# Nanobody edits at the interface with yeast RAM2

The target was RAM2, the protein farnesyltransferase/geranylgeranyltransferase type-1 subunit alpha of Saccharomyces cerevisiae.

Target sequence: MEEYDYSDVKPLPIETDLQDELCRIMYTEDYKRLMGLARALISLNELSPRALQLTAEIIDVAPAFYTIWNYRFNIVRHMMSESEDTVLYLNKELDWLDEVTLNNPKNYQIWSYRQSLLKLHPSPSFKRELPILKLMIDDDSKNYHVWSYRKWCCLFFSDFQHELAYASDLIETDIYNNSAWTHRMFYWVNAKDVISKVELADELQFIMDKIQLVPQNISPWTYLRGFQELFHDRLQWDSKVVDFATTFIGDVLSLPIGSPEDLPEIESSYALEFLAYHWGADPCTRDNAVKAYSLLAIKYDPIRKNLWHHKINNLN

Starting nanobody, numbered sequentially rather than by an antibody scheme: QVQLVESGGGMVQPGGSLRLSCAASGFIFSIYAMSWVRRAPGKGPEWVSTISGSGGSTSYADSVKGRFTISRDNAKNTLYLQMNSLKPEDTALYYCARDLTPYYDSGSEFDYWGQGTQVTVSS

The predicted pose of the binder on its target:
Amino acid sequence: MEEYDYSDVKPLPIETDLQDELCRIMYTEDYKRLMGLARALISLNELSPRALQLTAEIIDVAPAFYTIWNYRFNIVRHMMSESEDTVLYLNKELDWLDEVTLNNPKNYQIWSYRQSLLKLHPSPSFKRELPILKLMIDDDSKNYHVWSYRKWCCLFFSDFQHELAYASDLIETDIYNNSAWTHRMFYWVNAKDVISKVELADELQFIMDKIQLVPQNISPWTYLRGFQELFHDRLQWDSKVVDFATTFIGDVLSLPIGSPEDLPEIESSYALEFLAYHWGADPCTRDNAVKAYSLLAIKYDPIRKNLWHHKINNLN
Amino acid sequence: QVQLVESGGGMVQPGGSLRLSCAASGFIFSIYAMSWVRRAPGKGPEWVSTISGSGGSTSYADSVKGRFTISRDNAKNTLYLQMNSLKPEDTALYYCARDLTPYYDSGSEFDYWGQGTQVTVSS
Repeated sequence: MEEYDYSDVKPLPIETDLQDELCRIMYTEDYKRLMGLARALISLNELSPRALQLTAEIIDVAPAFYTIWNYRFNIVRHMMSESEDTVLYLNKELDWLDEVTLNNPKNYQIWSYRQSLLKLHPSPSFKRELPILKLMIDDDSKNYHVWSYRKWCCLFFSDFQHELAYASDLIETDIYNNSAWTHRMFYWVNAKDVISKVELADELQFIMDKIQLVPQNISPWTYLRGFQELFHDRLQWDSKVVDFATTFIGDVLSLPIGSPEDLPEIESSYALEFLAYHWGADPCTRDNAVKAYSLLAIKYDPIRKNLWHHKINNLN
Repeated sequence: QVQLVESGGGMVQPGGSLRLSCAASGFIFSIYAMSWVRRAPGKGPEWVSTISGSGGSTSYADSVKGRFTISRDNAKNTLYLQMNSLKPEDTALYYCARDLTPYYDSGSEFDYWGQGTQVTVSS
């Protein structure tokens, strides 16, 4: 870390009525000095090595301060334009940003800044992004900002080649990881113009295998429903899926609706919910849907009974 | 600011051993795969060996398999290559490289290289 001389700079005081006006907390004298220097250099529009270092110091102590990120971007853009090796300059900035990311895993401004750097980069690489993405997902496999950035990368690079396998690996590690299931759907929606009949059959088998392992896992049932909704006109799954889902509820639909004590346990309340939704879409099967929703309300998901009654009322 | 500095090269007789080291700085060493690449006199670069960021996965070129061992110490930010049963054809400038190749890709993509360390095997 280089030390710079700022003796020629008069620090500017904190302005009232900024978004940070609610920051009435006690600041250290060092923090006040850093921010005063930053305001002064911003007002001078100084795009220099010392200004770059100052933004790094401020980001280290106040990484949510969006104005400093914008100032740093302006400095980087200016200095890279004067550099003999633009690619090397921006790759060094990305390496610095990896360190900031490691120290600030929940900060969303890091990922917005990273997008800006990639858009500026004359030769950006998705493979260059994979190590930090893996680190951050391994640390918190449900970090929404990291997943949003990965999806942005897929679209920016037009590269989905490995995303199905990646989602599969994460589901294998933790079958309850809804972010991995959501990313798998993102792949099918965005990666291909045409999905083959073989691919659809293989995907159905994948879903059914994961449901069979843990029938009371909501993620694959929600995924199955979403997959059918998106590809309904191309699917001929109706009897196979109904037969499959029925195996998790036993004979409960053939029983009279009585008190909850008279109804058996089932392997999956989500199977019953899926069947209700499926049957509710067809007038010929709406009576079956009404009964399934009624059973959910009475015993198998009574916490959400008002939802199930609402669903019944909306059936035409 | 990324630096890769190789050391441990030298002259050795056929059948001898050397251990190369590569000191890494300026990046998060433990999240990147690392590779050794060599350049023999009058030839282009030849991939030698790769180790994953964690050290859990290694791979070797057929010409060195069984004789060379790649390892890393993530606490010291150091990559190693233990070279045993050296042959005259192992004579080359050996480079440490940061490897961007994902584990599922059979290609090679390196974004930073060291200056290299000379290994000479002479009878």

All structures and all effects on binding described here were computed, not measured.

## CDR3 and the aromatic residues of CDR1

The predicted effect of S108G, in the binder's CDR3, was neutral. Neither serine nor glycine made a lasting contact with the target, which may be why removing the side chain mattered little. Elsewhere, binder Y104 gained contact with target L130, while binder I31 lost target I132. The starting design was kept.

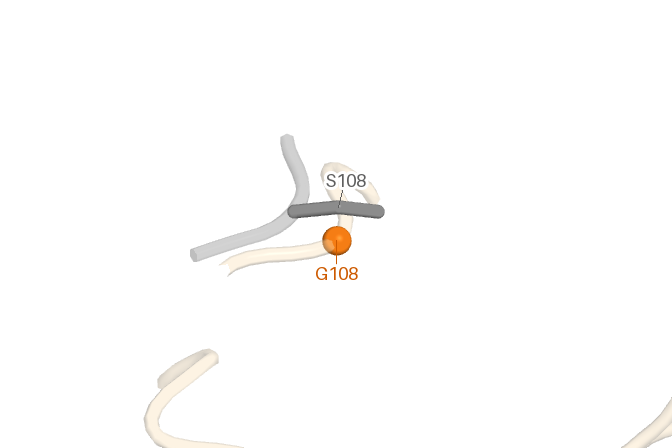
S108G, with the old side chain in gray and the new residue in orange; target residues, blue in close-ups, are too distant to appear here. Only one of the repeated predictions is pictured each time, with dashes for its possible hydrogen bonds; the text counts only contacts that most of the models share.

Y32W, in CDR1, was estimated to boost binding. The tyrosine had hydrogen-bonded to target D98 and rested against target P131. Tryptophan gave up that bond, kept P131 and added packing against target R128, while binder Y112 picked up target L88. A broad indole ring suits the flat faces of proline and arginine, and this packing plausibly outweighed the lost bond. The candidate became the best design so far.

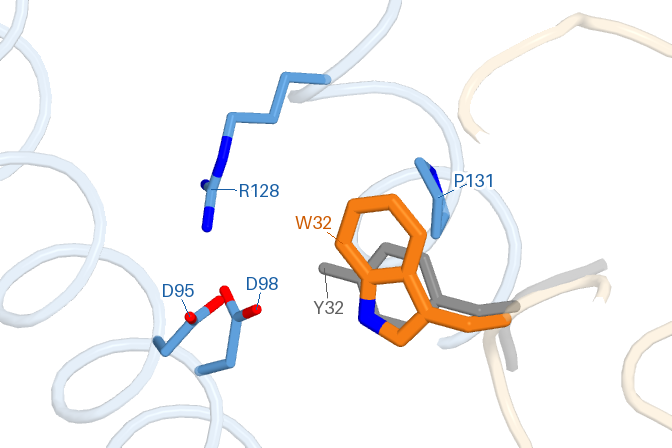
Y32W beside target D95, D98, R128 and P131.

As a variant of the best design so far, F27Y was predicted to be an equally effective binder. Either ring at this CDR1 position only grazed target D95 and E99, so the added hydroxyl apparently found little to do. Hydrogen bonds appeared from the backbone of binder I28 to target E99 and from binder Y103 to target D169, but binder D111 lost its salt bridge to target R128. The edit was not kept.

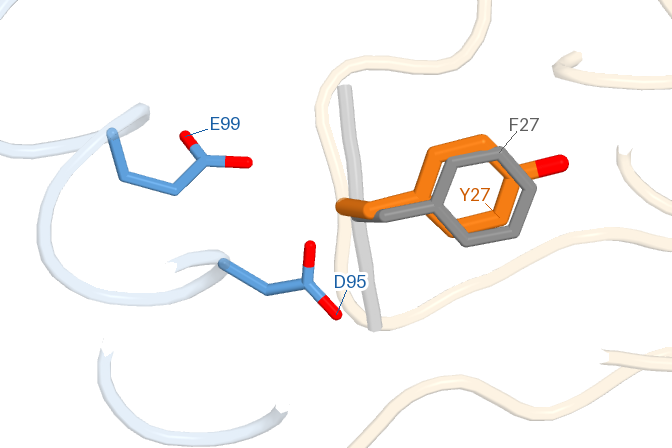
F27Y beside target D95 and E99.

## CDR1 together with the middle of CDR3

Upon W32Y+P102T, the complex was predicted to form less readily. Binder position 32 recovered its hydrogen bond to target D98 but lost target R128. In CDR3, P102 had lain against target K127 and L130, whereas threonine only brushed L130. Undoing the earlier gain at position 32 probably contributed, though this pair could not separate the two effects. Both edits were dropped.

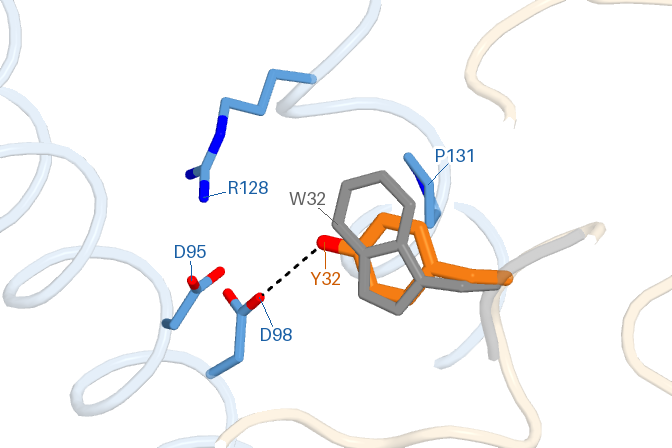
W32Y beside target D95, D98, R128 and P131.

For W32Y+G107S+S108G, binding was expected to be far weaker than that of the best design so far. The binder could not be placed reliably on the target, so there were no new contacts to interpret. Beforehand, binder W32 had touched target R128 and P131, while binder G107 and S108 had no stable partners. Replacing G107 may have restricted the shape of CDR3, since glycine allows unusual backbone angles, but that edit was never tested alone. The candidate was discarded.

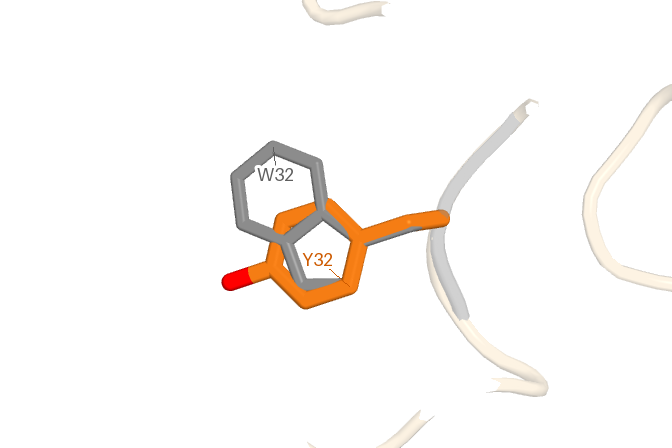
W32Y, with the earlier binder overlaid on the new pose and no target residue near enough to draw.

The prediction for S30K+P102T was essentially no change in binding. Position 30 in CDR1 made no steady contact as serine or lysine. At binder position 102, proline's packing on target K127 and L130 gave way to glancing contacts with those residues and target P131. Binder Y103 settled against target K127, L130 and H162, perhaps compensating, while binder Y104 lost H162. Neither edit was carried forward from this candidate.

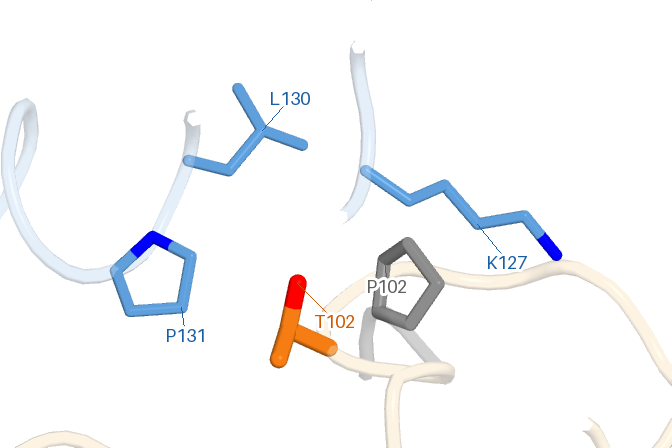
P102T beside target K127, L130 and P131.

## CDR1 near target L102

The computed effect of I28L on binding was positive. Isoleucine had packed against D98, E99 and L102 on a target helix, and leucine retained D98 and L102. The salt bridge from binder D111 to target R128 disappeared, as did the hydrogen bond from binder Y112 to target D95, so the contacts did not explain the gain. Leucine branches farther from the backbone and may simply have fitted the helix more comfortably. This candidate, carrying Y32W+I28L, became the best design so far.

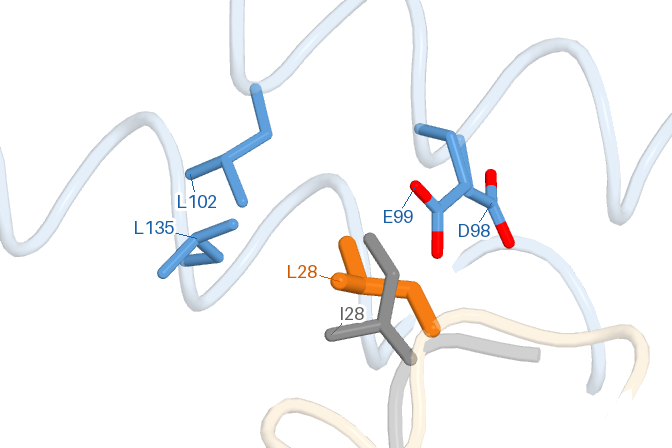
I28L beside target D98, E99, L102 and L135.

S30K+S108T was estimated to diminish binding. Unlike serine, the lysine reached target L102, while binder position 108 still had no steady partner. In CDR3, L100 lost target K127 and R128, and P102 lost K127. New contacts joined binder Q1 to target K92, the backbone of binder L28 to target E99, and binder T101 to target K127, but these apparently did not make up for the disturbed packing. The pair was dropped.

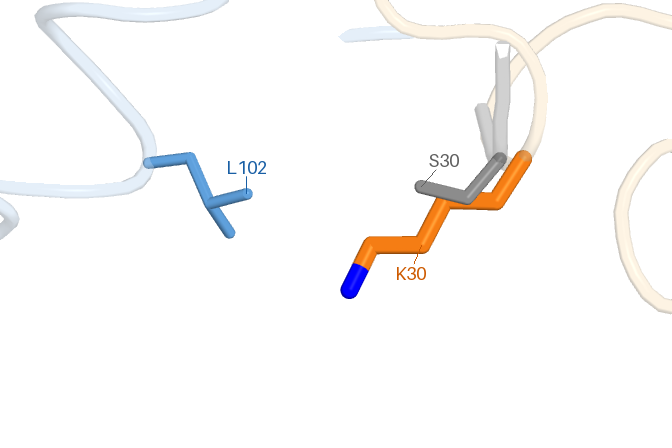
S30K beside target L102.

## The CDR3 tyrosines

The Y112Q variant was predicted to bind about as well as the best design so far. The tyrosine at the end of CDR3 had leaned on target L88, and glutamine found no lasting contact. Binder Y103 gained a hydrogen bond to target D169, and binder Y104 lost target L130. The ring's contact with L88 thus seemed dispensable in this design, but the edit offered no advantage and was not kept.

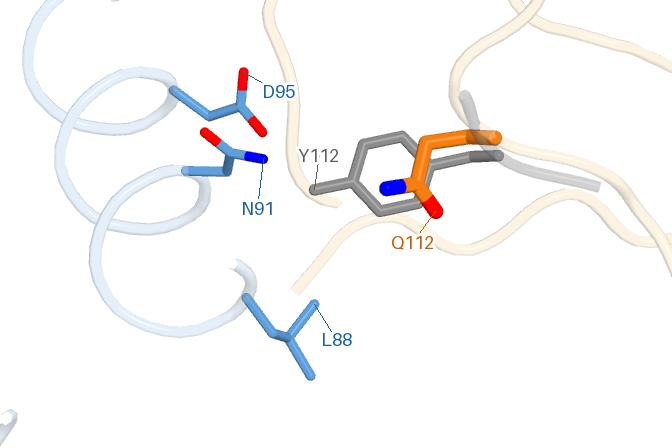
Y112Q beside target L88, N91 and D95.

With S30K+Y103P, the modelled complex formed about as readily as before. Binder K30 just reached target L102. Binder Y103 had only skimmed target Y166 and D169, and proline engaged neither. Its neighbour Y104 left target L130, packed against target A165 and Y166, and hydrogen-bonded to D169. That shift may have offset two other losses, the salt bridge from binder D105 to target K127 and the packing of binder Y112 on target L88. The best design so far stayed unchanged.

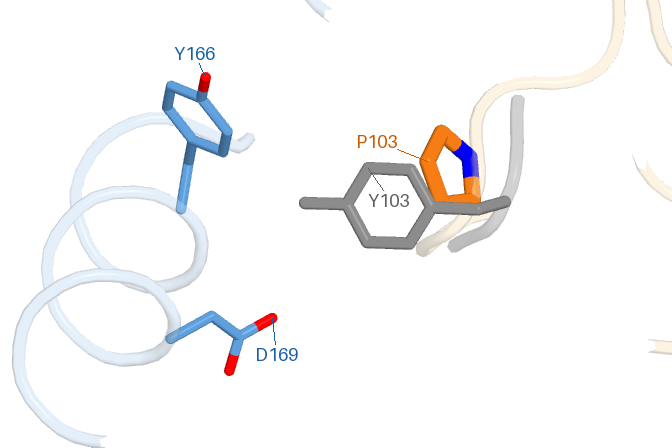
Y103P beside target Y166 and D169.

## Positions 30 and 31, with CDR2 and the end of CDR3

For S30K alone, expected binding was on par with the best design so far. Lysine added packing on target L102 that serine had lacked, while binder D105 lost its salt bridge to target K127. The single edit was not adopted. Its neutrality suggested that the decline with S30K+S108T had come from the threonine or from the combination.

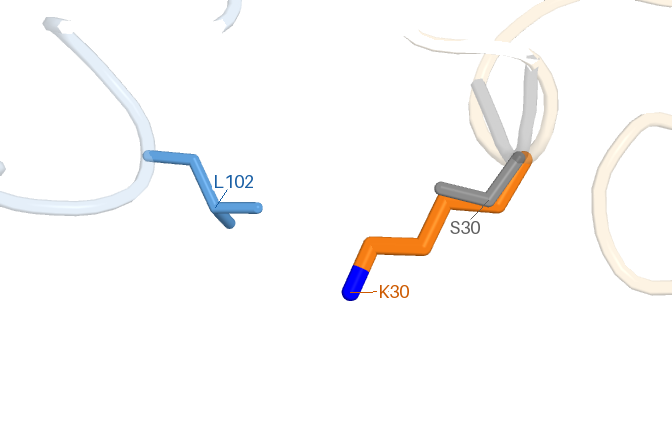
S30K beside target L102.

The prediction for S30K+S54E was slightly enhanced binding. Binder K30 made light contact with target L102, and position 54 in CDR2 had no steady partner as serine or glutamate. Binder Y112 regained its hydrogen bond to target D95. Because S30K alone had been neutral, the small gain pointed to S54E, at least alongside K30, although no direct contact explained it. Both edits entered the best design so far.

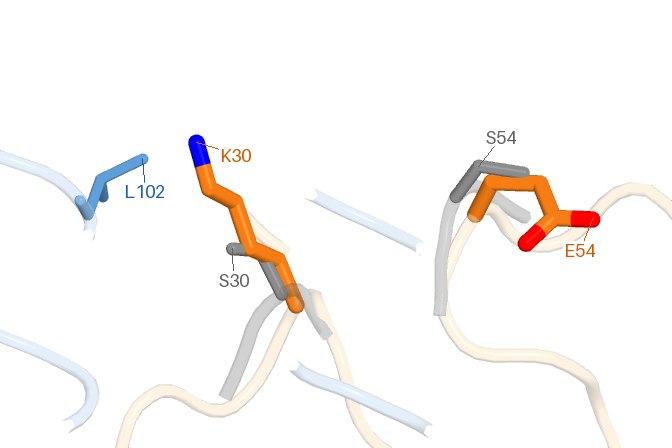
S30K+S54E, shown with target L102.

The predicted effect of K30Y+Y112E was negative. At binder position 30, tyrosine packed against target L102 and L135, where lysine had only grazed L102. At binder position 112, glutamate lost the hydrogen bond to target D95 and scarcely reached target L88. Binder I31 also lost target D98, and binder Y104 lost target L130, although binder V2 met D95 and binder D111 formed a salt bridge with target R128. A negative charge near the acidic D95 was a plausible cause of the decline, but neither edit was tested alone. Both were dropped.

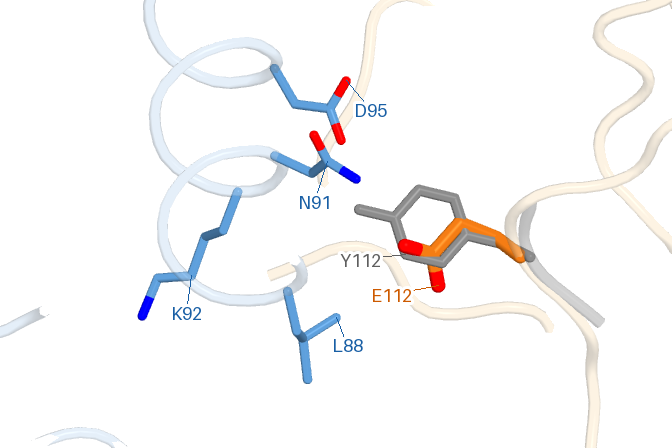
Y112E beside target L88, N91, K92 and D95.

I31V, in CDR1, was estimated to weaken binding. Isoleucine had spanned target D98, P131, I132 and L135, whereas valine, one carbon smaller, reached only P131 and I132. The shorter side chain probably left this largely hydrophobic patch underfilled. Binder K30 picked up target L135 and binder Y103 met target Y166, but binder D105 and Y112 lost their polar links to target K127 and D95, respectively. Isoleucine was retained.

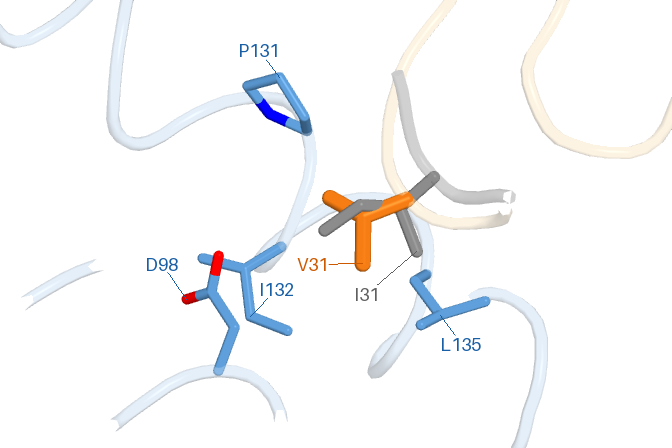
I31V beside target D98, P131, I132 and L135.

## The whole interface

The best design overall carried I28L+S30K+Y32W+S54E. It was predicted to bind far better than the starting nanobody, with moderate confidence in the modelled interface.

Final sequence: QVQLVESGGGMVQPGGSLRLSCAASGFLFKIWAMSWVRRAPGKGPEWVSTISGEGGSTSYADSVKGRFTISRDNAKNTLYLQMNSLKPEDTALYYCARDLTPYYDSGSEFDYWGQGTQVTVSS

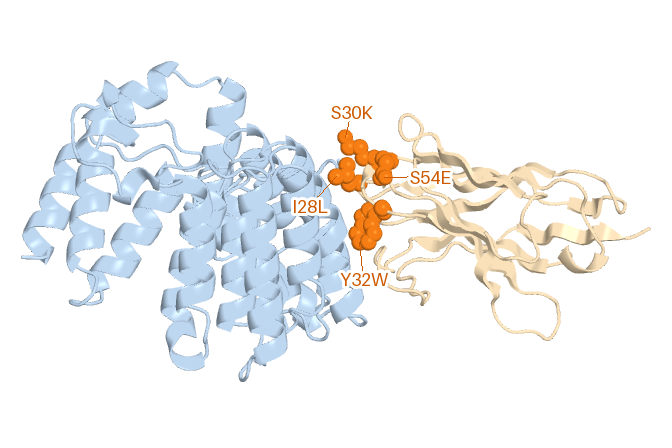
The final complex, with the target in pale blue, the binder in pale orange and the side chains that differ from the start as orange spheres.

The predictions favored well-fitted hydrophobic side chains in CDR1: leucine at 28 against target D98, E99 and L102, isoleucine at 31 across target D98, P131, I132 and L135, and tryptophan at 32 on target R128 and P131. Lysine at 30 with glutamate at 54 added a slight predicted benefit.

In CDR3, the favored design used L100, P102 and Y104 to cover target K127, R128, L130 and H162. Binder R98 paired with target D95, and the acidic binder residues D105 and E109 paired with target K127, although these charged positions were never edited. Binder Y112 touched target L88 and hydrogen-bonded to D95, but glutamine had been tolerated there.

The predictions argued against shrinking binder position 31 or returning position 32 to tyrosine. Y112E, S108T and G107S also warranted caution, though each appeared only in a combination. Extra contacts alone were a poor guide, since packing from binder position 30 onto target L102 brought no predicted gain by itself.